Q: How does a nanobody grip a site where a helix rich in small, nonpolar side chains lies beside polar and charged loops? Burying the helix sheds water cheaply, but buried polar groups need new partners. The target is a bacterial MobA/VirD2-like nuclease domain-containing protein.

Target: MKGMNRIKRGTGFRGALDYVFGRDAAHKDEPGELIGGNMSGTDVRQLSREFAAVRALRPDIGKPVWHNSLRLPAGETLPPERWKTLCDDYMQRMGFTPDHPRCYVMHNDAQGQHIHVLASRVSATGAV

Starting nanobody: QVQLQESGGGLVQPGGSLTLSCAASGYTSSINYSGWFRQAPGKENEGVAAINTRDRSTTYADSVKGRFTISRDNAKDTVYLRMNSLKPEDTAIYYCASVRLSRSRGKIPVYWGQGTQVTVSS

The two are predicted to dock like this:
């Protein structure tokens, strides 16, 4: 598993969602598949609104977006259900509670299978 | 199920005031936070103000501190945003949202209103 130390923080959920779902040039040839998380939305628009609602509990937080990309070695794959379990466990180990919004978006490319874990540093309780 | 309905938007001159209301109905006893958001054309949703429904603590975006006040009427399950000293930059669709805590192993429930337009123009 690669990418555990490639955590990024950002300011806007819509832009981050566009990126992880492959709506920008970096992902144009392999669109992402939503495979897990704790939000109800199924696309960028719905998810963006849900993340924004929780973010707004702490408008004082400048970089609420947390993003981590995890990659399997070339030629290896996991079924979406296994990825979801692994991502849920990883989020708990990184200190996120069930009340921190998150979604997991899976990609396949020439370098192998990888997943984007996009989360909010602001929880539904307002904690960071 | 929670339903949110905003009211109080409209056209106002710079320097004017408006008060927005967000009435909540349905299963409202478990709402943890309520807040106001705005989206101007071509921009992302911006959190404006939030209030904790249990202890009534509030937070505000820097851009509205000192001008906007969020408050809550427990008896009516209604959250207000009093907006003073309005500027053209405050022009946006204002949305009310409420957030509940995750139920056991469930998804985080987020509820949105339909939005109310605020236009600050001469």
């Amino acid at each position: 598993m690669k990418g555990m130390n490639r955590i990024k923080r950002g300011t806007g959920f819509r832009g981050a969602l566009d990126y992880v779902f492959g709506r920008d040039a970096a992902h144009k040839d392999e669109p992402g598949e939503l495979i897990g998380g704790n939000m109800s939305g199924t696309d960028v628009r719905q998810l963006s609104r849900e993340f924004a609602a929780v973010r707004a509990l702490r408008p004082d937080i400048g970089k609420p977006v947390w993003h981590n990309s995890l990659r399997l070695p070339a030629g290896e794959t996991l079924p979406p259900e296994r990825w979801k379990t692994l991502c849920d466990d990883y989020m708990q180990r990184m200190g996120f509670t069930p009340d921190h919004p998150r979604c997991y978006v899976m990609h396949n490319d020439a370098q192998g299978q990888h997943i984007h874990v996009l989360a909010s540093r602001v929880s539904a309780t307002g904690a960071v | 199920q929670v339903q949110l309905q905003e009211s109080g938007g409209g056209l106002v001159q710079p320097g004017g005031s408006l008060t927005l209301s967000c009435a909540a109905s349905g299963y409202t006893s478990s709402i943890n936070y309520s807040g106001w958001f705005r989206q101007a054309p071509g921009k992302e949703n911006e959190g404006v103000a939030a209030i904790n429904t249990r202890d009534r603590s509030t937070t505000y975006a820097d851009s509205v501190k000192g001008r906007f006040t969020i408050s809550r009427d427990n008896a009516k399950d209604t959250v207000y945003l009093r907006m003073n000293s309005l500027k053209p930059e405050d022009t946006a669709i204002y949305y009310c949202a409420s957030v509940r805590l995750s139920r056991s192993r469930g998804k985080i429930p987020v509820y949105w209103g339909q939005g109310t337009q605020v236009t600050v123009s001469s």

A: The structures and binding changes discussed here are all computed predictions, with none measured. Numbering runs sequentially along each chain, and each design is compared with the best so far, the working design.

Q: In the binder's CDR3, S102 hydrogen-bonds through its backbone to target D99. I108 pairs backbones with target N38 and touches N38, M39, D99, H100 and P101. What do S102R and I108R do?

A: They are predicted to weaken binding greatly. No reliable pose emerges, and their effects cannot be separated here.

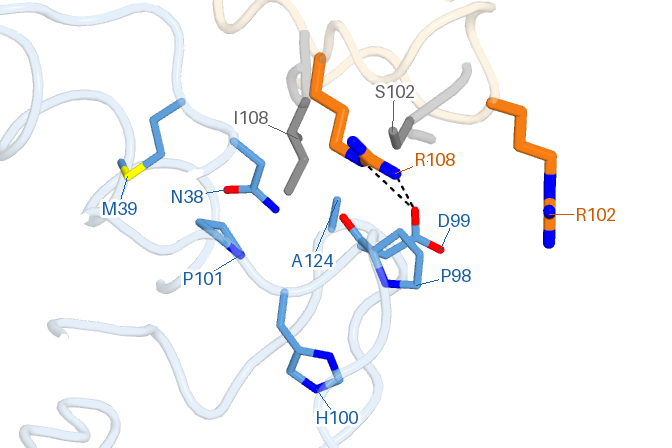
I108R and S102R near target N38, D99 and P101, with old side chains gray, new ones orange and target residues blue. These views use one predicted model apiece and draw its polar contacts as dashes; the description keeps to bonds found in a majority of the models.

Q: What about R100N with L101Y? In CDR3, R100 grazes target A124, while L101 rests on A124 and T125.

A: That design ranks lower and cannot be placed with confidence. Tyrosine may be too bulky there, or losing the arginine may matter.

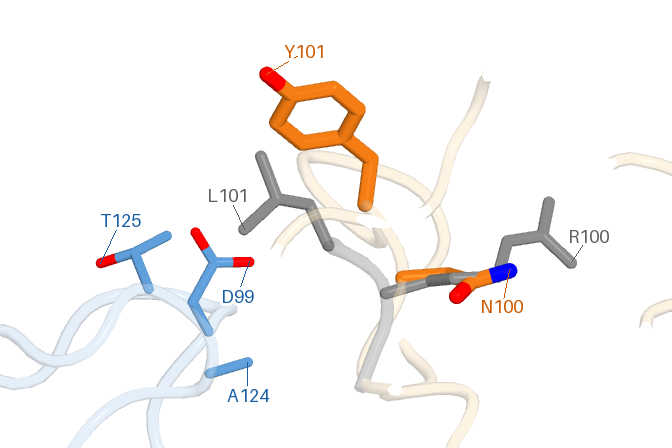
L101Y and R100N beside target D99, A124 and T125.

Q: Suppose CDR3 takes A97G, L101I, S102N and K107R. A97 brushes target A53, L101 and S102 sit as before, and K107 lies against target N38 and M39, hydrogen-bonding to the latter's backbone.

A: This is expected to be a weaker binder. Without a dependable pose, contacts cannot explain why.

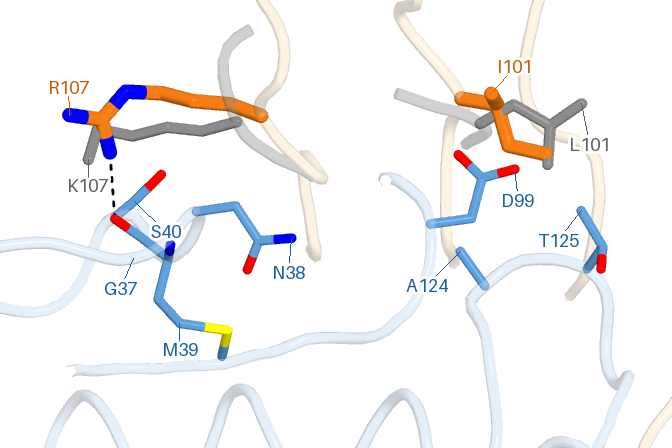
K107R and L101I with target N38, M39, A124 and T125.

Q: And I108R alone, replacing the isoleucine between the target's N38 and P101 loops?

A: It scores far below the working design, which is still the starting sequence. The pose is uncertain, but a long, charged side chain probably fits poorly where a compact hydrocarbon nestles.

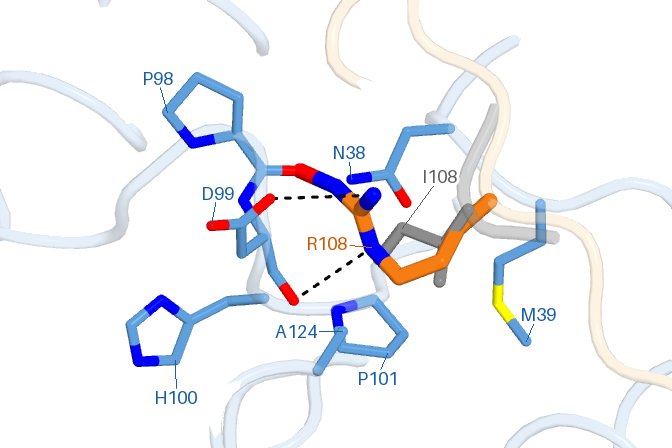
I108R among target N38, M39, D99, H100 and P101.

Q: In CDR2, neither N52 nor R56 contacts the target consistently. How do N52L and R56G fare?

A: They are predicted to stabilize the complex, and both enter the working design. L52 meets target L57, while G56 makes no lasting contact. Binder Y33 trades target T125 for A124 and hydrogen-bonds to the A53 backbone, and binder L101 reaches target D99. Covering the helix's leucine plausibly helps, though neither mutation is isolated.

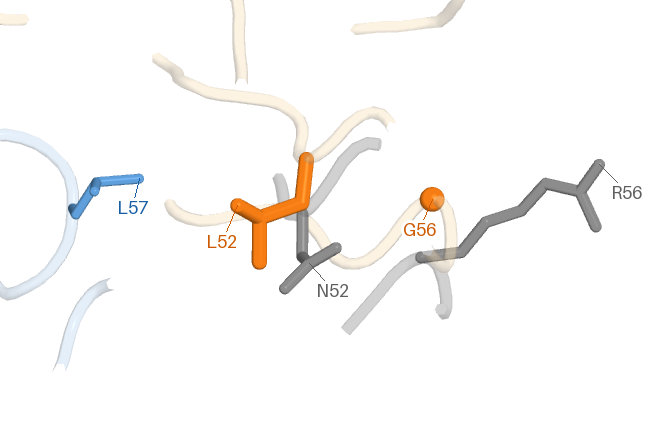
N52L and R56G with target L57.

Q: P109 in CDR3 also lacks a regular partner. What comes of P109Y?

A: It is predicted to strengthen binding greatly and is kept. Y109 only skims target S40, but binder V110 now settles on target A53. Binder E44, L101 and S102 lose contacts with target R14, T125 and P98, respectively. So light a touch hardly explains the gain; removing proline's backbone constraint may let the loop seat better.

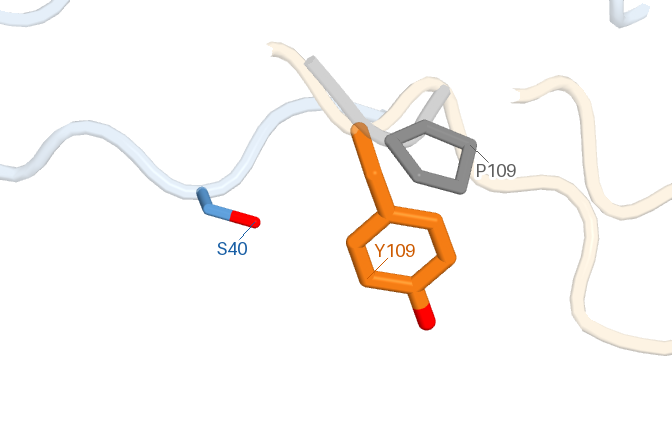
P109Y beside target S40.

Q: Binder V99, in CDR3, just reaches target A53. What does V99I do?

A: The design ranks lower, so valine stays. I99 presses on target A53 and V54, and binder I108 gains target M39, but binder Y33 loses a hydrogen bond to the V54 backbone. The extra carbon may crowd the tyrosine.

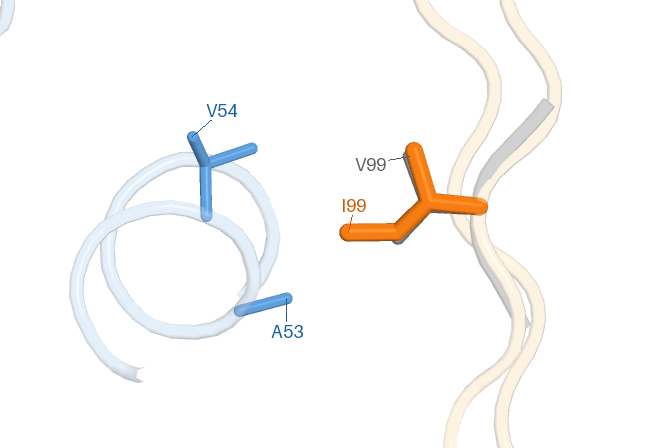
V99I with target A53 and V54.

Q: Consider A50L, R103F, I108A and V110T. A50 in CDR2 grazes target L57, and R103 in CDR3 forms a salt bridge with target D99. I108 contacts target N38, D99 and P101, and V110 covers target E50 and A53.

A: Together they are predicted to destabilize the complex severely. The pose shifts: F103 occupies much of I108's former site, A108 moves to target E50, T110 disengages and L50 brushes target A56. The phenylalanine's broad contact apparently cannot repay losses that include the salt bridge and the backbone pairing with target N38.

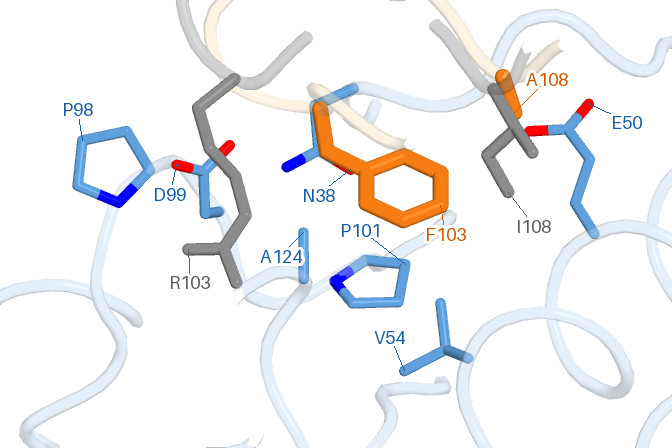
R103F and I108A near target N38, E50, D99 and P101, with the old binder laid onto the new pose.

Q: What of Y33L, R103K, K107S and Y109H? Y33, in CDR1, hydrogen-bonds to the backbones of target A53 and V54 and touches L57 and A124. The others meet target D99, N38 with M39, and S40, respectively.

A: This scores below the working design. H109 hydrogen-bonds to target S40, but L33 retains only target L57, K103 loses the salt bridge, and S107 scarcely reaches target N38. The lost polar contacts may outweigh the gains.

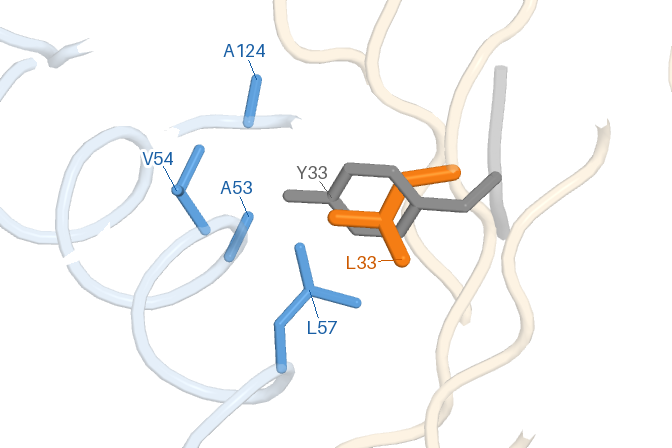
Y33L with target A53, V54, L57 and A124.

Q: And Y33T with I108L, changing that tyrosine on the helix and the isoleucine against target N38, D99 and P101?

A: The pair is predicted to weaken binding. T33 touches target L57 and hydrogen-bonds to the A124 backbone in place of the helix. L108 keeps the backbone pairing and adds a bond to target S40, but packs against P101 alone. Leucine's different branching may fill the site less well, though either mutation could be responsible.

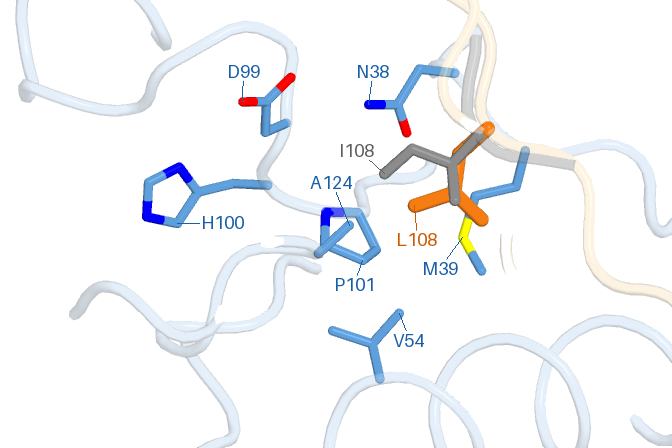
I108L among target N38, M39, D99 and P101.

Q: Binder L101 currently leans on target A124. How does L101I do by itself?

A: It ranks about level and is not adopted. I101 adds target D99, and binder I108 adds target M39. Either isomer seems acceptable at binder position 101.

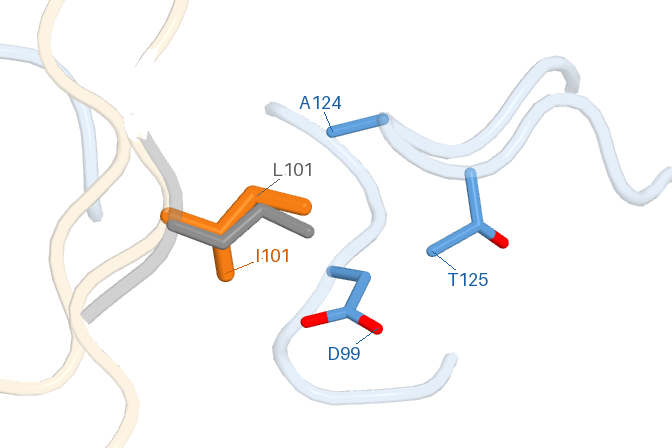
L101I beside target D99, A124 and T125.

Q: Take Y33F, A50Y, L101K and I108R. Y33 bonds to the helix backbone, A50 skims target L57, L101 touches target A124, and I108 pairs with target N38.

A: This is expected to be a much weaker binder, and it has no trustworthy pose. I108R could suffice to explain that, so little can be said about the other mutations.

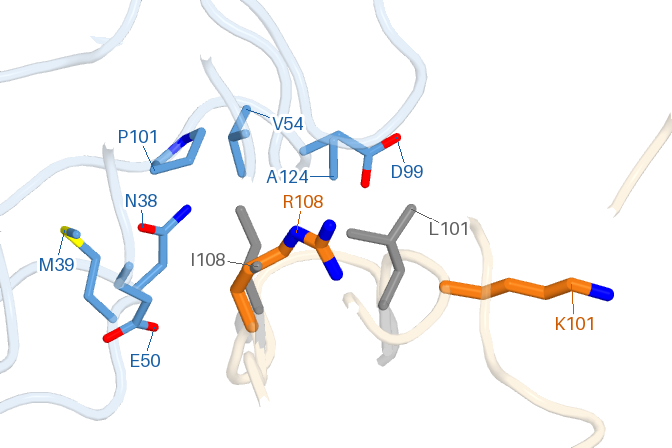
I108R and L101K with target N38, D99, P101 and A124.

Q: What if L101I, at the contact with target A124, comes with I108T, at the contact with target N38, D99 and P101?

A: The design ranks far lower, with its placement unresolved. Since L101I alone changes little, threonine is the likely cause. It branches like isoleucine but is smaller and polar.

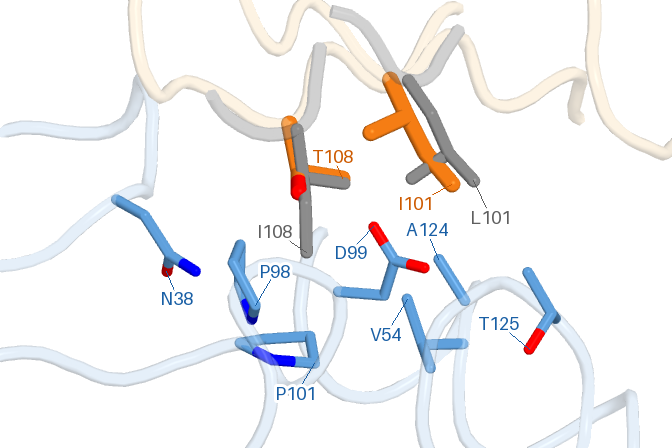
I108T and L101I near target N38, D99, P101 and A124.

Q: G106 in CDR3 lightly touches target N38, the backbone partner of binder I108. What happens with G106I plus I108R?

A: They are predicted to destabilize the complex greatly, leaving no clear pose. A nearby isoleucine apparently cannot compensate for arginine at 108.

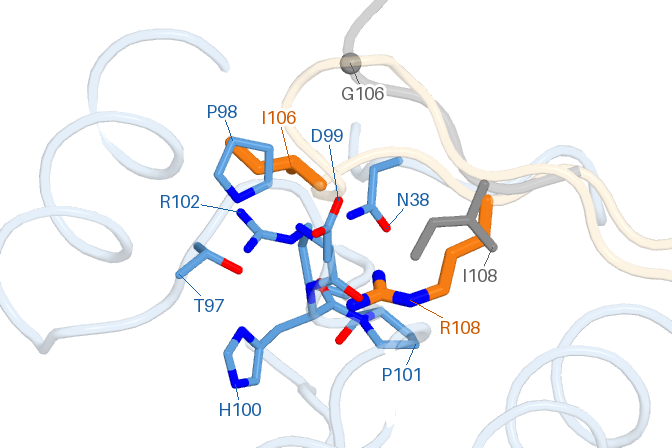
I108R and G106I near target N38, P98, D99 and P101, with the variant laid onto the earlier design's pose.

Q: How about Y33A, D55S, S57R and V99I? Y33 bonds to the backbones of target A53 and V54, V99 grazes target A53, and CDR2's D55 and S57 have no stable contacts.

A: This is expected to be a stronger binder and becomes the working design. A33 still touches target L57, while I99 spreads across A53, V54 and L57. Binder F37, L52 and I108 gain target A52, L57 and M39, respectively. S55 stays free, and binder R57 approaches the like-charged target R58. Since V99I alone ranks lower, removing the tyrosine may make room for isoleucine, although the CDR2 mutations could also contribute.

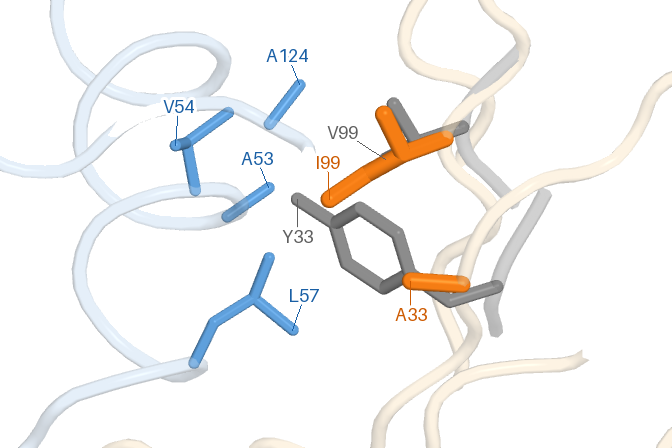
Y33A and V99I with target A53, V54, L57 and A124.

Q: Binder G106 still only brushes target N38. What does G106S do?

A: Predicted binding is essentially unchanged, and glycine stays. Serine makes the same faint contact, suggesting that a small side chain matters little here.

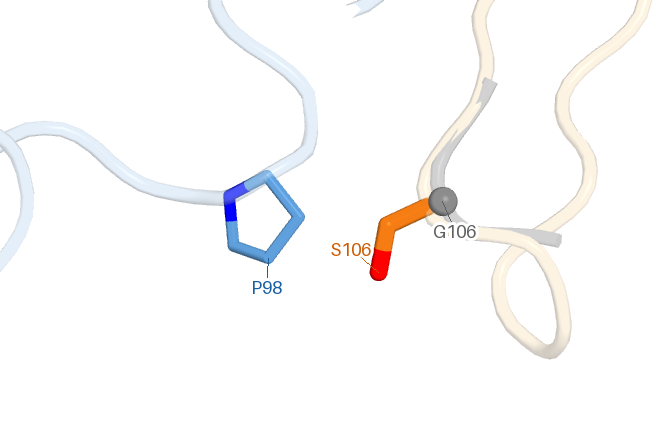
G106S with target P98.

Q: Binder L52 lies against target L57. And L52R?

A: It scores about even with the working design, so leucine remains. R52 hydrogen-bonds to the backbones of target L57 and T125 but sits near target R58. Charge repulsion and lost nonpolar packing may offset the new bonds.

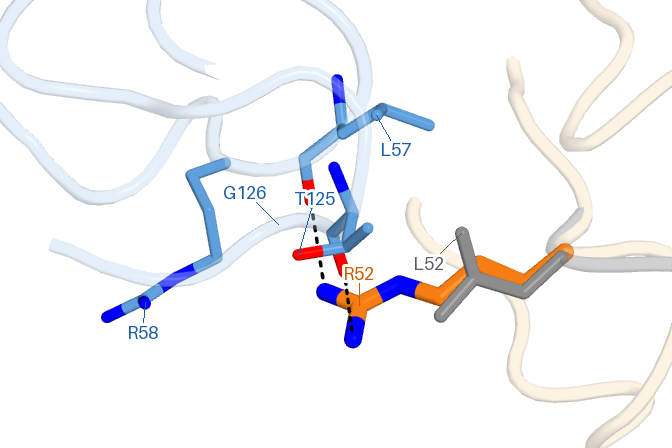
L52R among target L57, R58, T125 and G126.

Q: Binder A33 and A50 both touch target L57. What follows from A33P and A50K?

A: They are predicted to weaken binding sharply. K50 still reaches target L57, but binder P33 and L52 do not. Binder N32 loses its hydrogen bond to the target A124 backbone, and binder F37 loses target A52. Proline may distort CDR1, and lysine may be too large and charged for this patch.

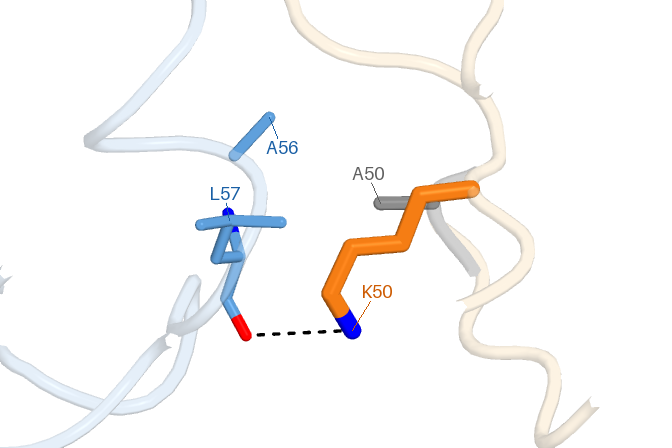
A50K beside target A56 and L57.

Q: Which design is best overall?

A: The one carrying Y33A, N52L, D55S, R56G, S57R, V99I and P109Y. It ranks far higher than the start, and its interface is predicted with confidence.

Its sequence: QVQLQESGGGLVQPGGSLTLSCAASGYTSSINASGWFRQAPGKENEGVAAILTRSGRTTYADSVKGRFTISRDNAKDTVYLRMNSLKPEDTAIYYCASIRLSRSRGKIYVYWGQGTQVTVSS

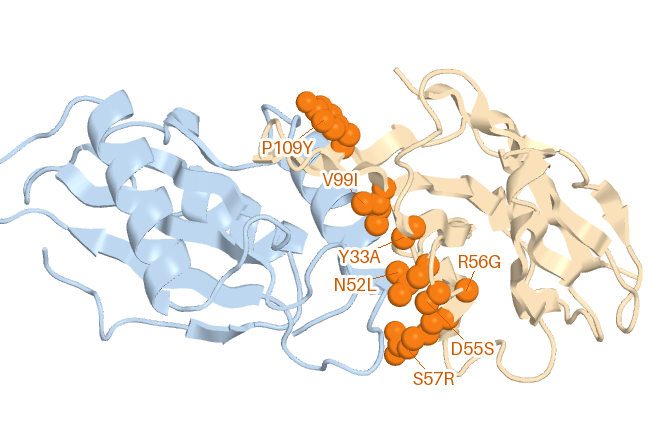
The final complex, with the target pale blue, the binder pale orange and side chains that differ from the start as orange spheres.

Q: What does this target want from a binder?

A: The predictions favor nonpolar cover for the helix. Binder A33, A50, L52 and I99 surround target L57, with I99 favored only in a combination that shrinks residue 33. Binder F37 and V110 cover target A53, and W112 rests on target R49.

At the loops, they favor isoleucine at binder 108, its backbone paired with target N38. Around it, binder R103 bridges to target D99, K107 and N32 bond to the backbones of target M39 and A124, and leucine or isoleucine at 101 covers A124. Tyrosine is strongly preferred to proline at binder 109, while 52 tolerates arginine and 106 serine.

They argue against arginine or threonine at 108. Less certainly, because the mutations come in groups, they also disfavor alanine or leucine there, bulky residues at 50, proline at 33 and giving up the R103 salt bridge.